Substitutions in a minibinder designed against YtxJ

The target was the bacillithiol system protein YtxJ from Luteitalea, and the sequence used may represent one domain of it. Its site combined several loops with adjoining helical surface.

Target sequence: MRVLTSLDALEAALASAASDPVLFFKHSETCGMSLQAHEEMRDLVADPEWPVPVYLVSVQASRPVSNAMAARFGVRHASPQVLLVRDGAVQWHTSHLAITVGAIHAAVNA

Starting minibinder (94 residues): SAPNGIRRKIRRVKSPDLSIEEKIREIREMIELVKRVLNEPNPQRARRLFRRFFEIDPRRVRRVSPEDLREDLQQELAALERLLREYERIRARQ

All structures and changes in binding described here were predicted by computer, and none was measured experimentally. In the starting model, binder helix 1 lay against the target helix spanning G32 to E39. The middle of the binder met the target loop residues E29 and T30, while binder helix 5 reached target C31, M33, Q60, R63, H96 and L97. Each round modified the current lead, the best design up to that point, and was compared with it.

Round 1. R60D reversed the charge of a residue in binder helix 4 that had rested against target E29 and formed a salt bridge with it. The variant scored below the starting design and was dropped. The aspartate still touched E29, but an attractive pair had become two neighbouring negative charges, which probably accounted for the decline.

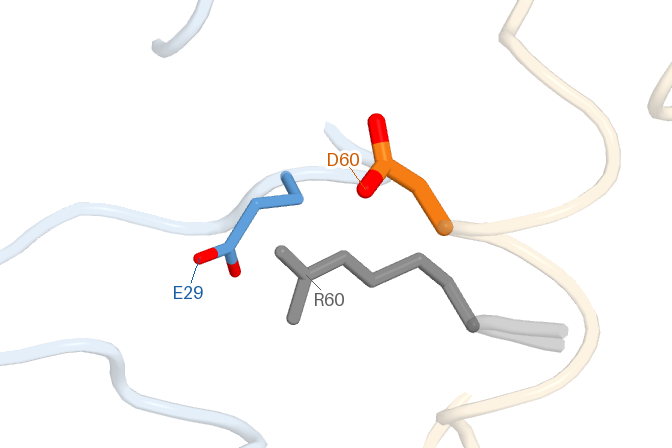
Binder substitution R60D beside target E29, with the old side chain in gray, the new one in orange and the target residue in blue. Throughout, dashed lines are the polar contacts of just the one model drawn; only those that persist from model to model count as bonds in the text.

Round 2. K14M/F53V/F54Q altered binder helices 1 and 3. K14 had contacted target Q36, F53 had made no persistent target contact, and F54 had only grazed target T30. The combination outperformed the start by a wide margin in silico and became the current lead. Binder M14 kept the Q36 contact, V53 stayed off the target, and Q54 formed a hydrogen bond to the backbone of target G32. In helix 5, E71 replaced D72 as a salt-bridge partner of target R63, D72 bonded to target S28, D68 met target Q60, and L83 left target L97. The new hydrogen bonds plausibly contributed, although this round alone could not apportion credit among the substitutions.

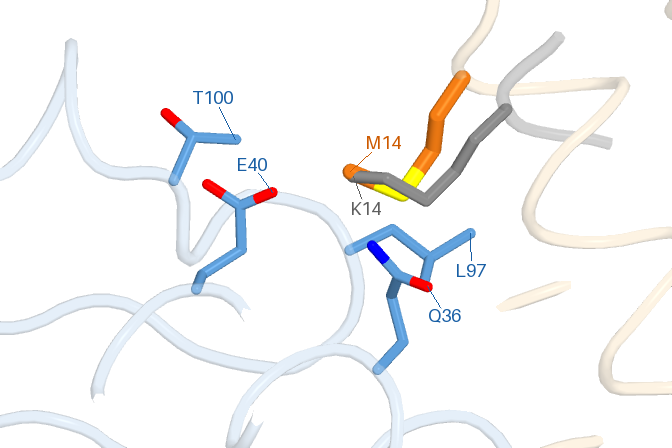
Binder substitution K14M with target Q36, E40, L97 and T100.

Round 3. A46Y placed a large aromatic residue at a position in binder helix 3 that had no lasting contact with the target. It was expected to help binding and was carried forward. The tyrosine did not engage the target either, and the model lost both the contact of binder I10 with target G32 and a salt bridge from binder R11 to target E39. The contacts did not explain the gain.

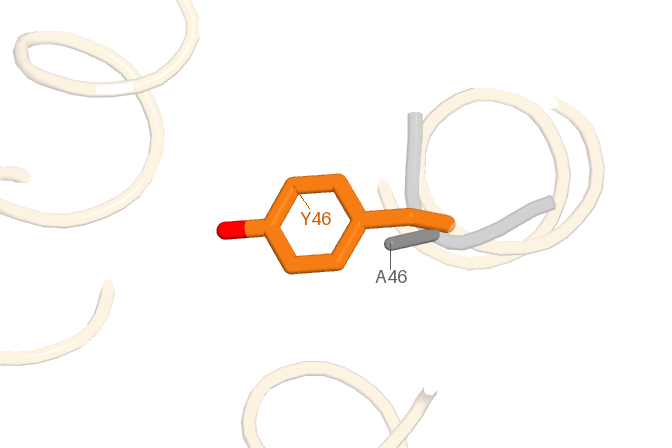
Binder substitution A46Y, with no target residue near enough to be drawn.

Round 4. Q54F restored the original phenylalanine in place of the binder glutamine that lay against target C31 and bonded to the G32 backbone. This variant scored far below the current lead, so Q54 stayed. The ring only brushed G32, and binder F50 and D72 lost interactions with target T30, as did binder D68 with target Q60. By isolating position 54, the reversion suggested that the glutamine had supplied an important part of the gain in round 2, probably because its amide could bond to an exposed backbone group.

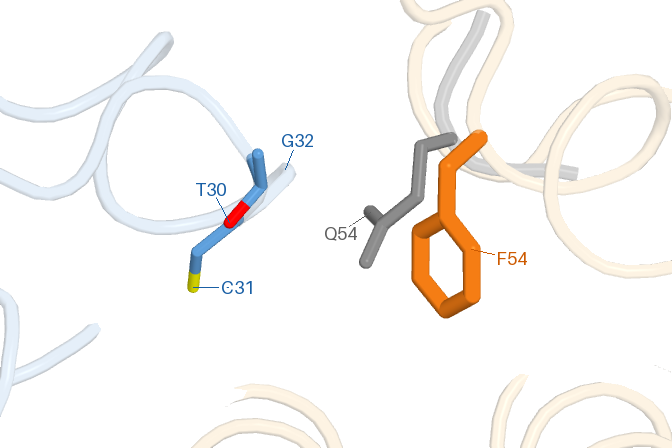
Binder substitution Q54F with target T30, C31 and G32.

Round 5. S65P introduced proline into the binder loop preceding helix 5, where serine had no regular target partner. The two designs scored about level, and serine was retained. The proline likewise stayed clear of the target, and the loop apparently accepted its restricted backbone without benefiting from it.

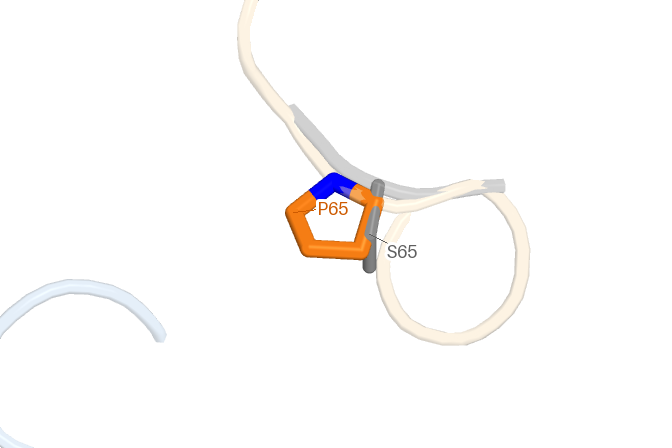
Binder substitution S65P, with no target residue within drawing distance.

Round 6. G5N added a side chain to a loop glycine near the binder's N terminus, which had made no consistent target contact. The variant underperformed severely in silico and was discarded. N5 gained no target partner, while binder Q75 lost a hydrogen bond to target H96 and binder I10 regained target G32. These indirect shifts offered no clear explanation. Glycine may have permitted a backbone shape or close approach that helped position helix 1.

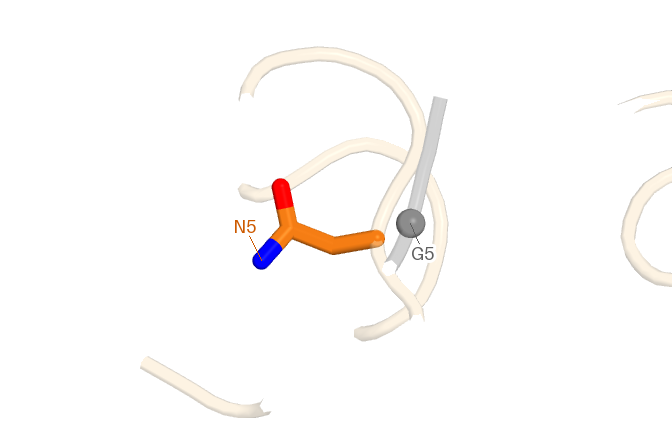
Binder substitution G5N, with no target residue close enough to appear.

Round 7. Q54M exchanged the binder glutamine, with its contact to target C31 and hydrogen bond to target G32, for a nonpolar residue of similar length. The substitution was expected to hurt binding and was not kept. Methionine made only glancing contact with target T30 and G32. Binder I10 and E76 settled against G32, but binder Q75 lost its bond to target H96. Similar size and flexibility therefore seemed insufficient without the hydrogen-bonding amide.

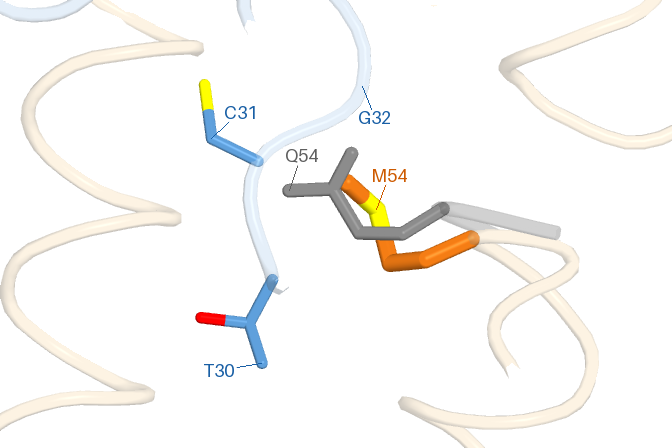
Binder substitution Q54M alongside target T30, C31 and G32.

Round 8. L80G removed a side chain in binder helix 5 that had leaned on target M33. Predicted binding was essentially unchanged, and the current lead kept its leucine. Glycine scarcely reached M33, but binder M30 now contacted that residue, and binder D72 rested against target T30. This compensation may have offset the loss of the leucine.

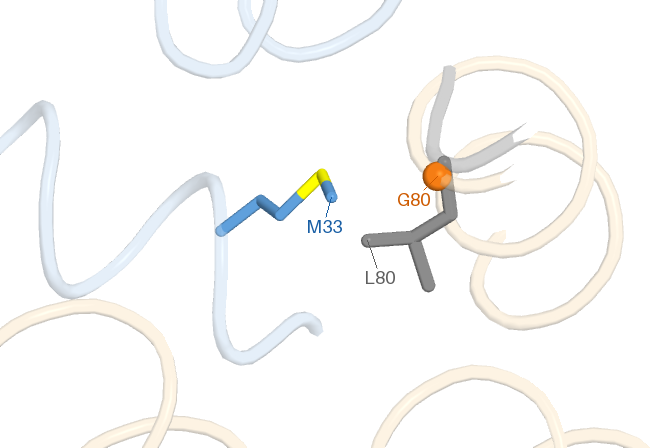
Binder substitution L80G next to target M33.

Round 9. V64T replaced a binder loop valine that touched target T30 and Q60 with a polar residue of nearly the same shape. It scored on a par with the current lead and was not adopted. Threonine held the T30 contact and gave up Q60, suggesting that a small branched residue could carry a hydroxyl here at little cost.

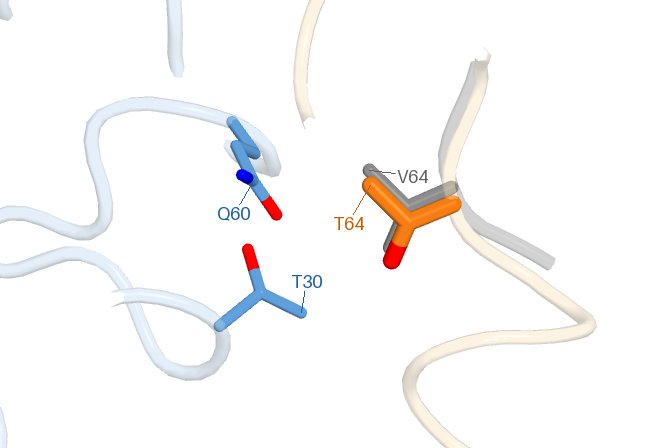
Binder substitution V64T with target T30 and Q60.

Round 10. I10A/D72M/Q75G changed binder helices 1 and 5 together. I10 had contacted target M33, Q36 and L97. D72 had formed hydrogen bonds to target S28, T30 and Q60 and touched C31, while Q75 had lain against target A78 and bonded to H96 and the S79 backbone. The combination underperformed in silico and was set aside. Binder A10 no longer reached target L97, M72 touched target T30 and C31 without hydrogen bonds, and G75 only skimmed target H96. Binder E76 also lost its bond to the target G32 backbone. New contacts from binder I6, R11 and V13 apparently failed to compensate, but no single substitution could be blamed from this result.

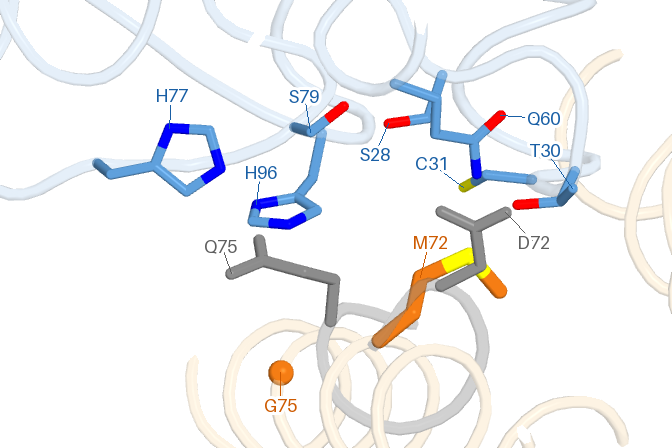
Binder substitutions D72M/Q75G with target S28, T30, C31, Q60, H77, S79 and H96.

Round 11. D68H replaced an aspartate in binder helix 5 that contacted target Q60 and formed a salt bridge with target R63. The variant scored below the current lead, which was retained. Histidine lay against R63 and formed a hydrogen bond with it, but the salt bridge was gone, as were the bonds from binder Q75 and R82 to target H96. A largely neutral ring was probably a poorer partner for arginine than a carboxylate.

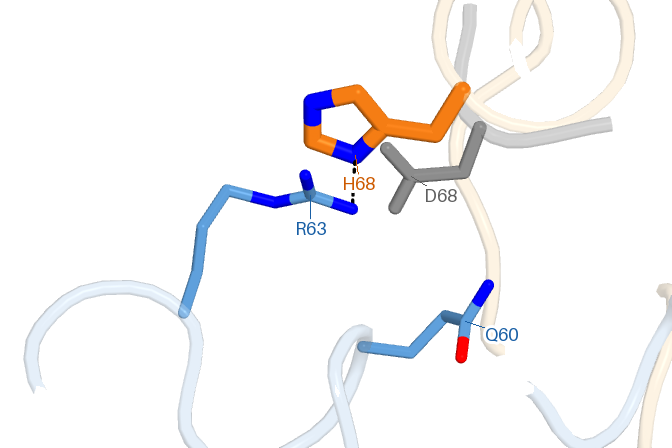
Binder substitution D68H with target Q60 and R63.

Round 12. V64L lengthened the binder loop residue that sat against target T30 and Q60. It was expected to hurt binding greatly and was rejected. Leucine touched the same residues, so the contacts alone did not account for the drop. Given the tolerance of threonine, the position may have required a compact side chain branched at the beta carbon, next to the backbone.

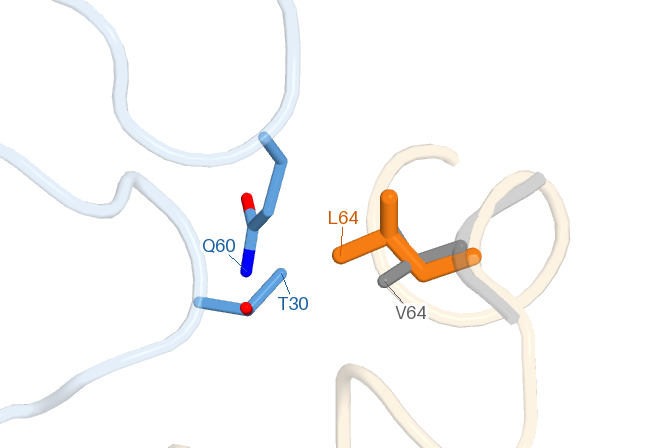
Binder substitution V64L beside target T30 and Q60.

Round 13. D72Y put tyrosine in place of the binder aspartate that bonded to target S28, T30 and Q60 and touched C31. The design scored far below the current lead, and D72 was kept. Tyrosine rested on S28 and Q60 without reproducing any of those bonds. Binder V64 and D68 also lost contact with target Q60, and binder Q75 lost its bond to target H96. The bulky ring probably displaced its neighbours in addition to removing a polar network, consistent with the milder decline of the variant containing M72.

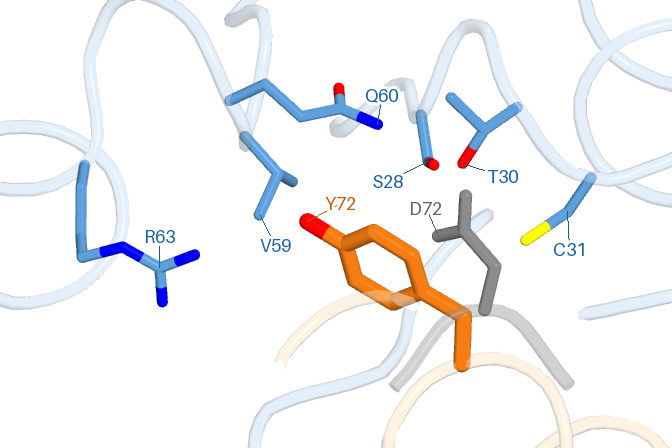
Binder substitution D72Y with target S28, T30, C31, V59, Q60 and R63.

Round 14. I10A, now made alone, shortened the binder residue that spanned target M33, Q36 and L97. It underperformed in silico and was not carried forward. Alanine retained M33 and Q36 but lost L97. As in round 10, binder I6, R11 and V13 picked up target G32, Q36 and L97, respectively, while some helix 5 contacts fell away. This substitution was thus enough to cause a decline by itself, probably because alanine left the largely nonpolar patch underfilled.

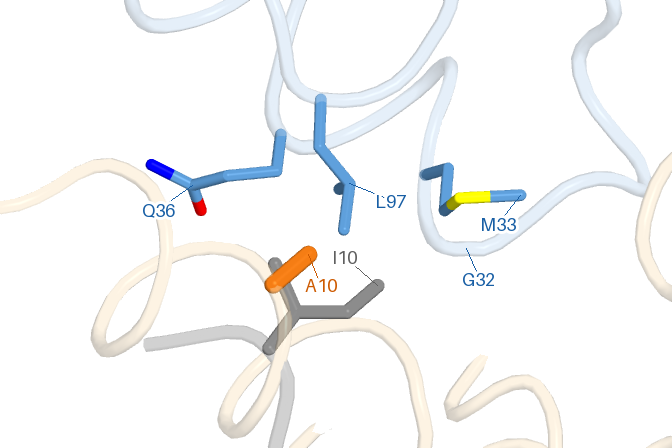
Binder substitution I10A with target G32, M33, Q36 and L97.

Round 15. I10V trimmed just one carbon from the same binder isoleucine, which contacted target M33, Q36 and L97. The variant scored below the current lead, and isoleucine remained. Valine kept Q36 and L97 but lost M33, and the salt bridge from binder R11 to target E39 returned. Each smaller residue had surrendered a different partner, suggesting that the reach of isoleucine was needed to cover M33 and L97 together.

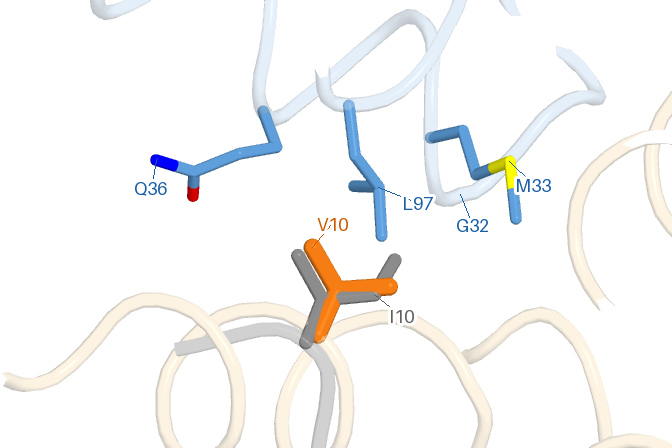
Binder substitution I10V alongside target G32, M33, Q36 and L97.

Round 16. V34I added one carbon to a residue in binder helix 2 that had no sustained contact with the target. The variant outperformed the current lead in silico and replaced it. Isoleucine also lay outside the interface, so direct contacts did not explain the improvement. Better packing within the binder was one possible cause.

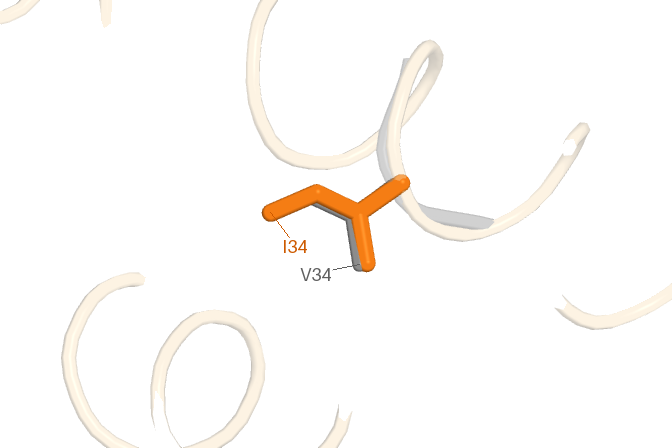
Binder substitution V34I, with no target residue near enough to be shown.

Round 17. Q54Y introduced a hydroxyl-bearing ring where the binder glutamine touched target C31 and bonded to the G32 backbone. It was expected to hurt binding, and the current lead stood. Tyrosine lay against both residues but formed no hydrogen bond to them. Binder R11, I56 and V64 gained contacts with target E39, L35 and T30, respectively, whereas binder E71, D72 and Q75 lost interactions with target H77, C31 and A78. As with phenylalanine and methionine, the missing backbone bond was the likeliest cause.

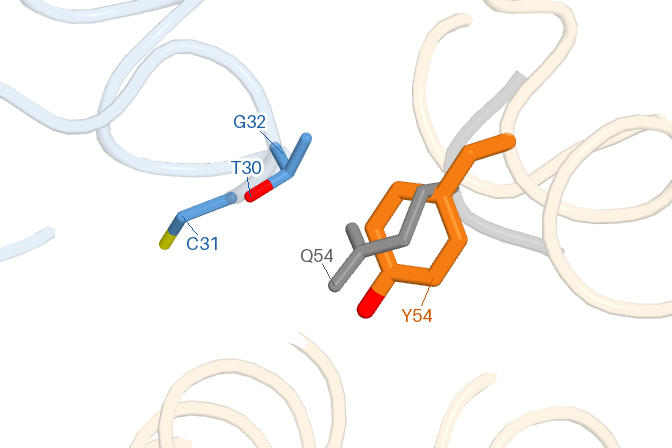
Binder substitution Q54Y with target T30, C31 and G32.

The best design overall came from round 16 and carried K14M/V34I/A46Y/F53V/F54Q. It scored far above the starting design, and its interface was predicted with confidence.

Final sequence: SAPNGIRRKIRRVMSPDLSIEEKIREIREMIELIKRVLNEPNPQRYRRLFRRVQEIDPRRVRRVSPEDLREDLQQELAALERLLREYERIRARQ

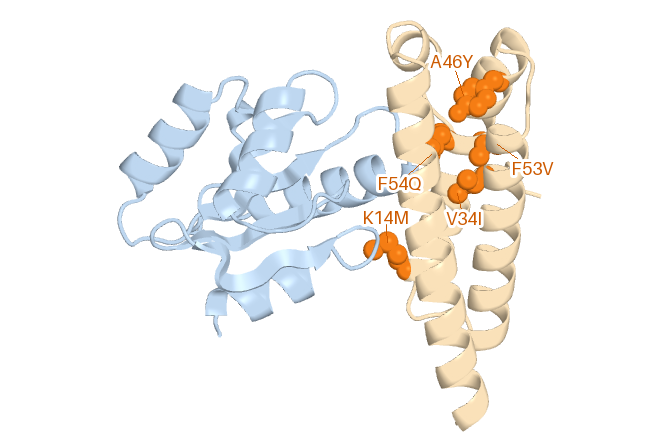
The final complex, with the target in pale blue, the binder in pale orange and the side chains that differ from the start as orange spheres.

The predictions favored a binder that met target S28 to G32 with well-fitted polar side chains. Glutamine at binder position 54 bonded to the target G32 backbone and outscored phenylalanine, methionine and tyrosine. Aspartate at binder position 72 linked target S28, T30 and Q60, and aspartate at 68 paired with target R63. In the final model, binder E71 extended this network to target R63 and H77, Q75 to target S79 and H96, and E76 to the backbone of target G32 and M33, although none of these binder residues was varied alone.

At nonpolar contacts, the predictions favored particular sizes: isoleucine at binder position 10 to span target M33 and L97, and a compact valine or threonine at 64 beside target T30. Binder L80 appeared dispensable. Away from the interface, binder G5, I34 and Y46 were preferred to the alternatives examined, for reasons the contacts left open. The changes to avoid, according to the models, were a negative charge at binder position 60 facing target E29, a smaller residue at 10, added bulk at 64 or 72, loss of the charge at 68, and loss of the amide at 54.